# A Helical Minibinder for an FHA Domain-Containing Protein

The target was an FHA domain-containing protein with the sequence: MGILDNFEKGLERAVNGAFVKTFKSGLQPVEIAAQLRRELDTHAAVVDRDLILVPNSFTLRVSRADAERMASIGTALTDQLRQAVEKHASSQGYQFAGVVQVGFREDDAVSEGVLEIDSRTAEGSVTWMPVVDVAGTRHPLPVGRTVIGRGSDADITVDDPGTSRRHVEIAWDGSRAQVRDLGSTNGSELNGAPVTKAPLPPESVIRIGRTAITFRVVPQATEERGGRGTRGQRHDDGFWGAS

The starting binder was a three-helix miniprotein of 68 residues: SSEEELFAKMRMLIFMGMQNDEMPEELKAEMQEFHDKVKAGELSDEEAMRQGMRFVREVLKFMKEQNQ

Folding the sequences together gives this model.
Amino acid sequence: MGILDNFEKGLERAVNGAFVKTFKSGLQPVEIAAQLRRELDTHAAVVDRDLILVPNSFTLRVSRADAERMASIGTALTDQLRQAVEKHASSQGYQFAGVVQVGFREDDAVSEGVLEIDSRTAEGSVTWMPVVDVAGTRHPLPVGRTVIGRGSDADITVDDPGTSRRHVEIAWDGSRAQVRDLGSTNGSELNGAPVTKAPLPPESVIRIGRTAITFRVVPQATEERGGRGTRGQRHDDGFWGAS
Amino acid sequence: SSEEELFAKMRMLIFMGMQNDEMPEELKAEMQEFHDKVKAGELSDEEAMRQGMRFVREVLKFMKEQNQ
Repeated sequence: MGILDNFEKGLERAVNGAFVKTFKSGLQPVEIAAQLRRELDTHAAVVDRDLILVPNSFTLRVSRADAERMASIGTALTDQLRQAVEKHASSQGYQFAGVVQVGFREDDAVSEGVLEIDSRTAEGSVTWMPVVDVAGTRHPLPVGRTVIGRGSDADITVDDPGTSRRHVEIAWDGSRAQVRDLGSTNGSELNGAPVTKAPLPPESVIRIGRTAITFRVVPQATEERGGRGTRGQRHDDGFWGAS
Repeated sequence: SSEEELFAKMRMLIFMGMQNDEMPEELKAEMQEFHDKVKAGELSDEEAMRQGMRFVREVLKFMKEQNQ
């Protein structure tokens, strides 16, 4: 992208000792994501044999200097942090009691470069939804079998001449997924290894031809008999910014 | 202010790269090691600047390839 090229050249001209100093002393987004993942792990509570509940509301208390840095990035940061929390929970089999919310708060008692997280469980309906991400598109998986391939009769059609018309099948039984190669010409890989039939853990990557298929189990906020929204589309984002 | 905006974008770019499953794991491991060394004061300012720019270029290259 032309804008990113100009960004790179601008950054090269601006990089100096001040950049290194602020990197060393300031709080970084990657550190925030790491501490949020740890917050999930340390507050995970086994509620039932198959239910591990974690907090879903996070207040990130930071110094004024760090708050200003985070504000200059904008809502894209909190969106990515929410996604990081959701991704970690999915991979660990954690569940949320409500929509994940992440927000910053300036706190005089917090030193520059330090993060304090206040987490809590805020009630709301959450349904865990199995999905596959294919070519930048997220596809919900129903209970049952989903066929992926080049053919128009596949449930998910990929534009990849290196795939068979019906290449792989993902079976979801409501709690576990399984992948099966349907006798494809070029074969299938699961996490870099050839596969014919195998369990499909969350965050696994299936490769067919040049196409990567990422299986995830993501939280979905369940609206109380609410109106119907457009599927897969960004909607009301009132849970950010205003507070 | 202009420099702060550039640095903010750089931080976000690195974070997005680290979050991306399609990013090579070897590159993500190198980026994490770099981050840790800078925070520990184990790199000179010159080396930190050089390596930081290297990783920015790697992430930008990857994002351009994904865009087509």

The site had two parts. Near the target's N terminus, helical segments presented F7, L11, V15, F19 and F23 beside the acidic E8 and E12. Next to them lay a surface formed by target P29, V30, A33 and the helical stretch from R69 to K87. Binder helix 1 spanned both parts, helix 2 sat near target F23 and E31, and helix 3 followed the N-terminal segments.

All structures and outcomes here were computed by structure prediction, and none was measured. Each design was made from the running best, and every edit refers to a binder residue.

## Helix 1 and the adjoining loop

The first design combined D21Y, E22L and N67S. In the binder's loop, D21 had formed a salt bridge with target K87 and E22 had no regular partner, while N67, on helix 3, grazed target M1. The design scored far below the start and could not be placed reliably on the target. Losing the salt bridge may have contributed, but the edits were not separated.

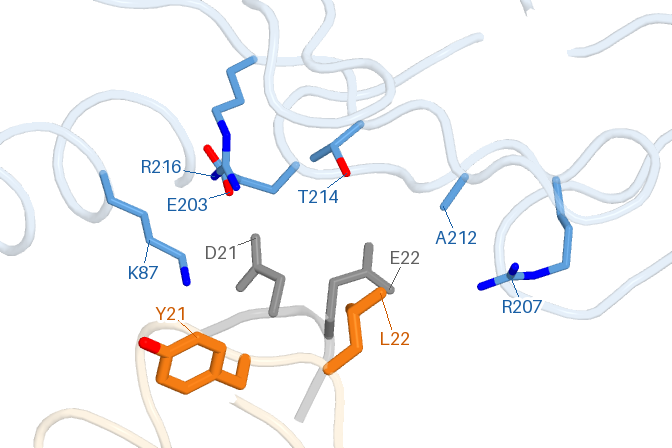
D21Y and E22L overlaid on the earlier pose near target K87, E203 and R207, with old side chains gray, new ones orange and target residues blue. In every panel, a dashed line is a polar contact in that particular model; the description keeps to bonds found in a majority of the models.

F7L and F15Y changed two aromatic residues of helix 1. Binder F7 had rested against target L11 and F19, and binder F15 among target P29, V30, A33, L77, Q80 and L81. Predicted binding was much weaker, with no dependable pose. A hydroxyl in the largely nonpolar surroundings of position 15 was a plausible cause, though the leucine could have shared the blame.

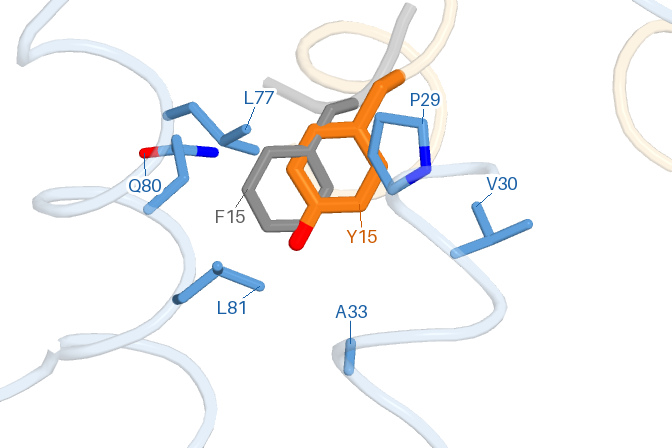
F15Y among target P29, V30, A33, L77, Q80 and L81.

The next design paired M10Y, at a methionine touching target L11 and F19, with F15A in the pocket around target P29. Together they were expected to reduce affinity sharply. The binder's position became uncertain. Alanine probably left the pocket empty, and tyrosine may have crowded a space suited to a flexible chain.

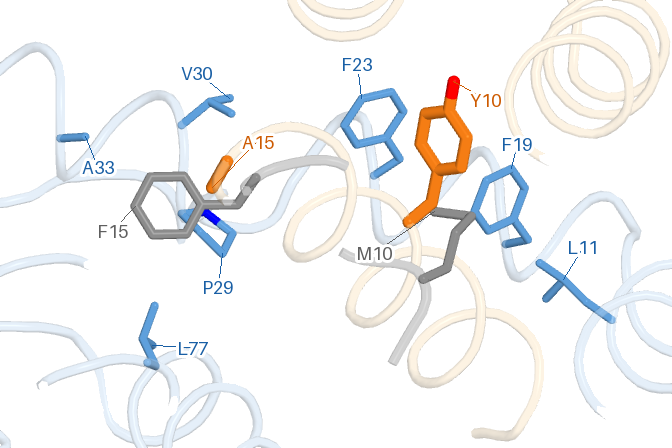
F15A and M10Y overlaid on the earlier pose, with target L11, F19, P29 and V30.

F7A and K9E removed the ring beside target L11 and F19 and reversed the charge of a lysine lying against target F7. The design scored about level with the start and was not kept. Binder A7 touched target F19, T22 and F23, while binder E9 stayed against target F7. Elsewhere, binder R11 gained a hydrogen bond to the target backbone and binder K39 lost one. The ring at position 7 seemed dispensable, at least in this pairing.

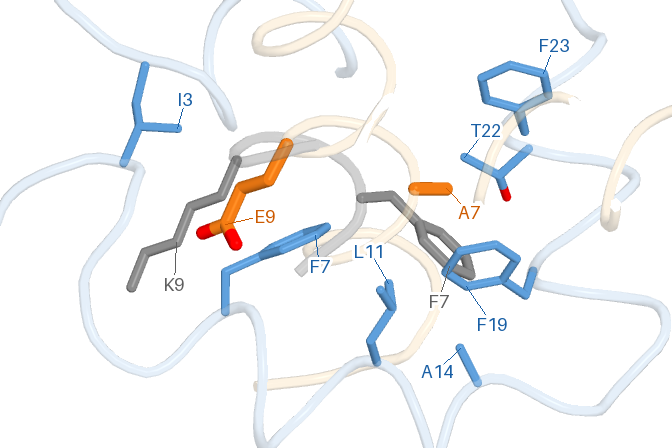
F7A and K9E near target F7, L11, F19, T22 and F23.

## Helix 3 and the far end of helix 1

D45M replaced an aspartate on helix 3 that lay against target V20. The edit was predicted to impair binding severely, and no clear pose emerged. Aspartate can accept hydrogen bonds from backbone amides such as those of the nearby target loop, a role methionine would probably fill poorly.

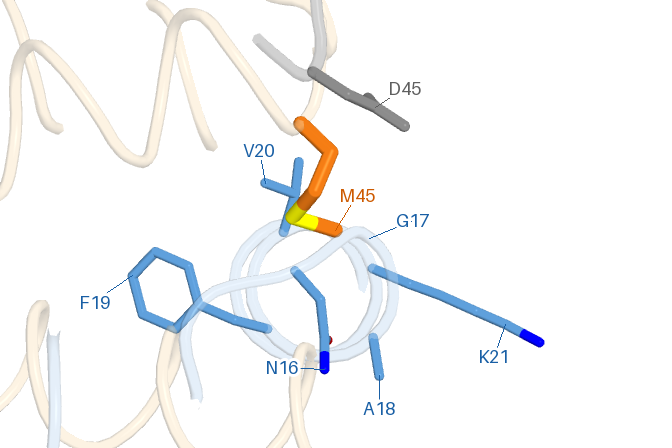
D45M overlaid on the earlier pose, beside target N16 through K21.

M16S shortened a helix 1 side chain that had leaned on target Q80. This design scored below the running best and lacked a reliable placement. Serine may have been too short to cover the glutamine, and it also supports helices less well than methionine.

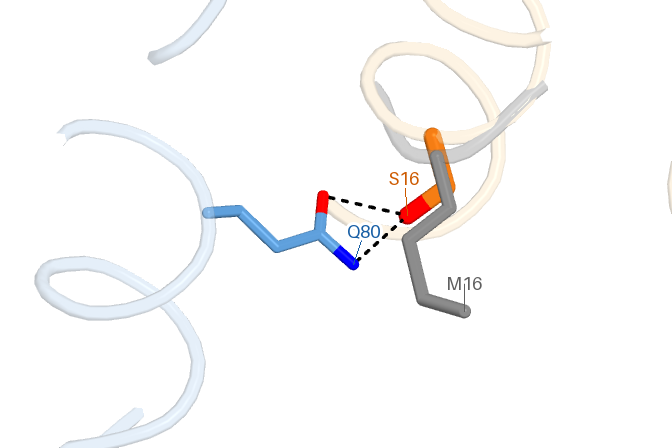
M16S beside target Q80.

Q19P altered a glutamine late in helix 1 that touched target A84, hydrogen-bonded to the backbone of target Q80 and used its own backbone to bond with target K87. Predicted binding was weaker. The new contacts could not be assigned, but proline lacks the side-chain amide and may also have distorted the helix.

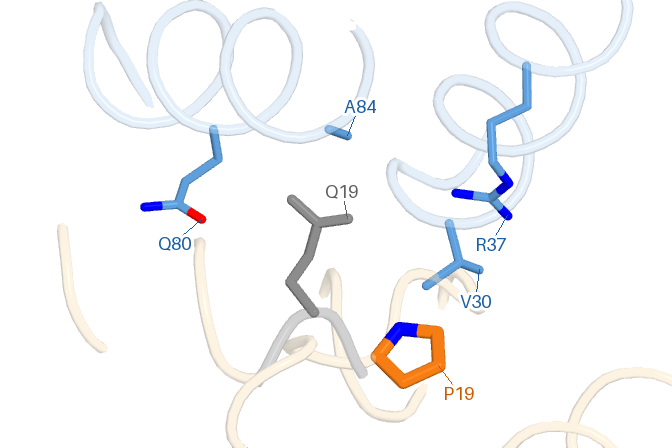
Q19P overlaid on the earlier pose, with target V30, R37, Q80 and A84.

On helix 3, R57N replaced an arginine that lay along target E8 and formed a salt bridge with target E12. The edit was expected to reduce affinity, and it left the pose in doubt. A short, neutral asparagine presumably could not complement this acidic patch.

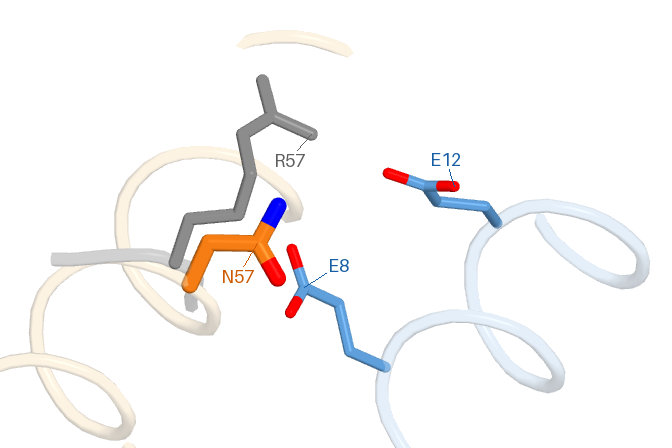
R57N overlaid on the earlier pose, near target E8 and E12.

## The nonpolar face of helix 1

F7Q, L13I and F15L came together. Binder F7 had contacted target L11 and F19, binder L13 had only brushed target F7, and binder F15 had occupied the pocket by target P29. The design scored far below the running best, without a trustworthy pose. Added polarity at position 7 and reduced bulk at position 15 were both possible causes.

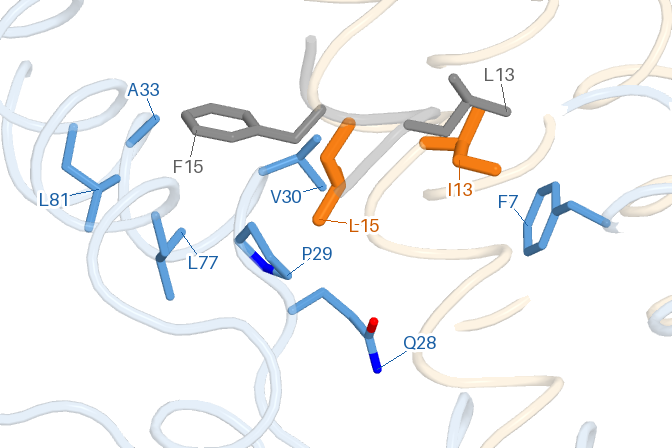
F15L and L13I overlaid on the earlier pose, with target F7, P29, V30, A33 and L81.

F7I alone exchanged the ring next to target L11 and F19 for a branched aliphatic chain. It was predicted to improve binding and replaced the start as the running best. Binder I7 met target V15, F19, T22 and F23, and binder R11 gained a hydrogen bond to the backbone of target S25, although several contacts with target L11 lapsed. Alanine had also reached target T22 and F23, so a smaller residue may have let the surfaces settle together, with isoleucine filling the space more completely.

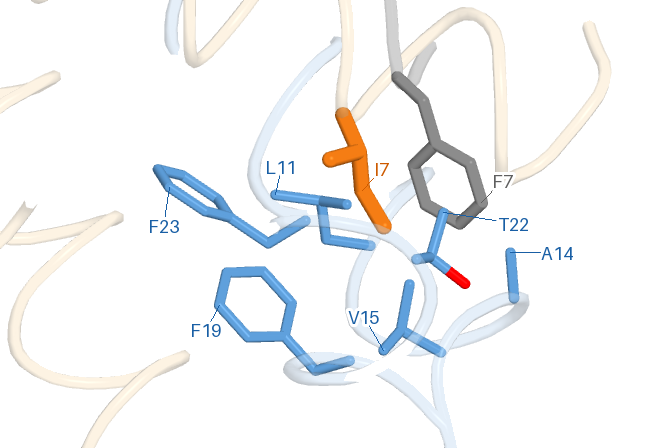
F7I among target L11, V15, F19, T22 and F23.

With I7 in place, M12F changed a methionine that touched target P29, I73, A76, L77 and Q80. The design scored above the running best, and the edit was carried forward. Phenylalanine kept all these neighbors and added target W240. Its broad, rigid ring probably covered the patch more fully.

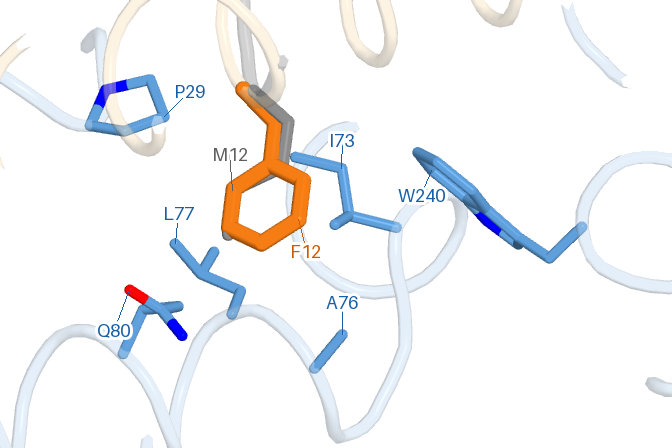
M12F with target P29, I73, A76, L77, Q80 and W240.

## Around target F23 and V30

R11Q on helix 1 was paired with F34Y on helix 2. Binder R11 had touched target F23 and Q28 and hydrogen-bonded to the backbone of target F23 and S25, while lying near the positive target R69. Binder F34 had rested on target F23. The pair was expected to enhance affinity, and both edits were kept. Binder Q11 lost the bond to target S25 but retained the other contacts, and binder Y34 stayed on target F23. Relief of charge repulsion was a reasonable explanation, although neither edit was tried alone.

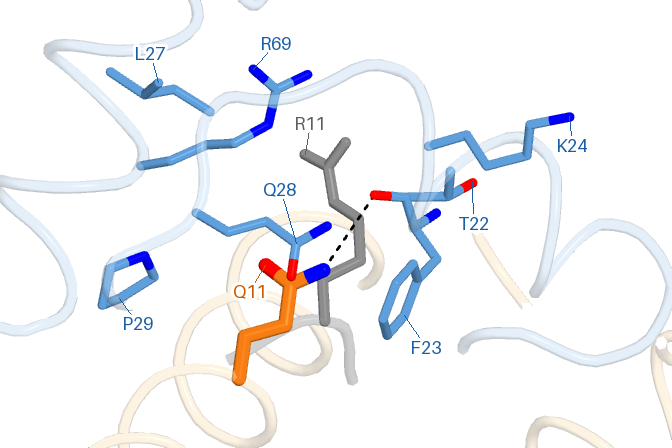
R11Q near target F23, Q28 and R69.

M10A trimmed a helix 1 methionine that by now contacted target L11, F19 and F23. Predicted binding was far weaker. Alanine reached only target L11, and the salt bridge from binder E4 to target R69 disappeared, as did the hydrogen bond from binder Q11 to target F23. The long side chain appeared to fill a hydrophobic cluster and hold its neighbors in register.

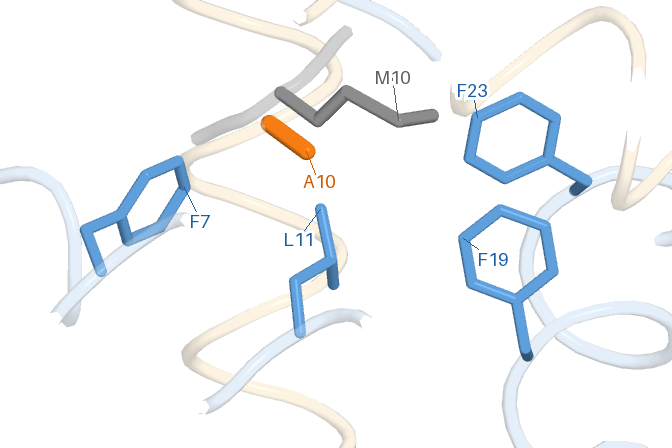
M10A with target F7, L11, F19 and F23.

On helix 2, H35F replaced a histidine that touched target F23 and V30 and hydrogen-bonded to target Q28. Predicted binding was essentially unchanged, so histidine stayed. Phenylalanine lay against the same residues without the hydrogen bond, while binder Q19 gained one to target R37. The gains and losses may have balanced.

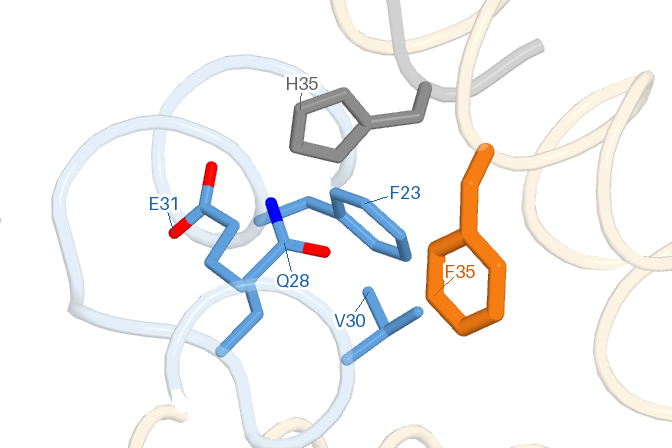
H35F beside target F23, Q28, V30 and E31.

F15Y was then made alone, at a ring enclosed by target P29, V30, A33 and L81. It was predicted to impair binding greatly. Tyrosine lost contact with target L81, and contacts slipped elsewhere on each binder helix. The pocket probably had neither room nor a partner for a hydroxyl, consistent with the earlier design carrying this edit.

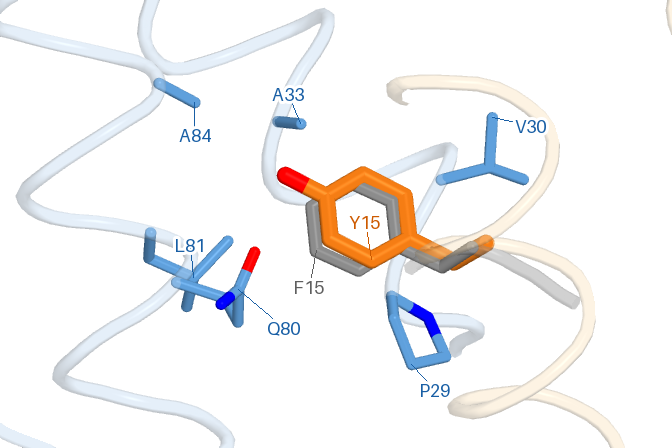
F15Y with target P29, V30, A33, Q80, L81 and A84.

## Helices 2 and 3 and the target's N-terminal segments

Q32M on helix 2 accompanied E46K and M49F on helix 3. Binder Q32 and E46 had made no lasting target contact, whereas binder M49 touched target E12, V15 and F19. Predicted binding was stronger, and all three edits were retained. Binder F49 kept those neighbors and extended to target E8 and L11, while binder M32 and K46 merely skimmed target V30 and V15, respectively. The contacts suggested fuller packing by the ring, but its contribution was not isolated.

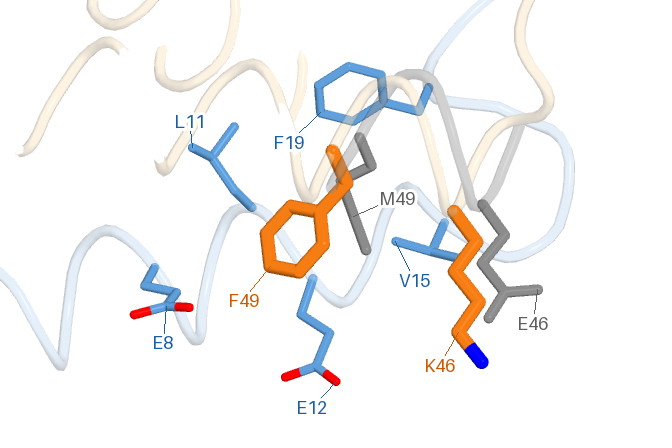
M49F and E46K near target E8, L11, E12, V15 and F19.

## The interface as a whole

The best design carried F7I, R11Q, M12F, Q32M, F34Y, E46K and M49F. It scored far above the start and had a confidently predicted interface.

Its sequence was: SSEEELIAKMQFLIFMGMQNDEMPEELKAEMMEYHDKVKAGELSDKEAFRQGMRFVREVLKFMKEQNQ

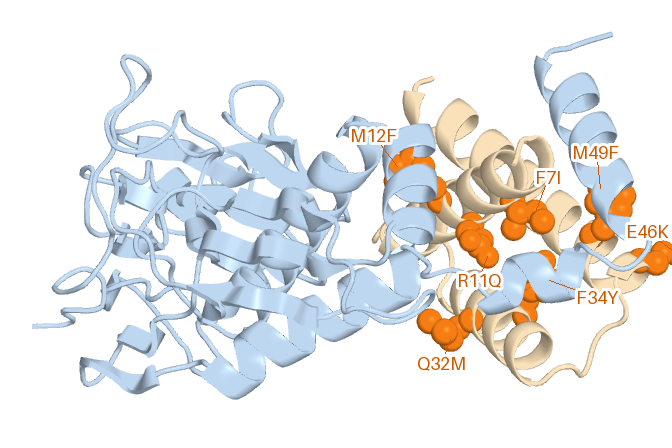
The final complex, with the target pale blue, the binder pale orange and side chains that differ from the start as orange spheres.

The predictions favored a nonpolar face on binder helix 1 bridging both parts of the site. That meant a branched aliphatic residue at position 7 and a long hydrophobic one at 10 against target F19 and F23, an aromatic ring at 12 over target I73 and L77, phenylalanine at 15 in the pocket by target P29, and methionine at 16 against target Q80. Neutral glutamine at binder position 11 and phenylalanine at 49 were favored within combined edits, and position 35 accepted histidine or phenylalanine.

Around this core, the predictions favored keeping binder D45, which in the final model bonded to the backbone of target G17, A18 and V20, along with binder Q19 near target Q80, binder R57 at the acidic patch and, less certainly, binder D21 opposite target K87. They disfavored a hydroxyl on the ring at binder position 15, short side chains at 10 and 16, proline at 19, and loss of the charged side chains at 45 and 57.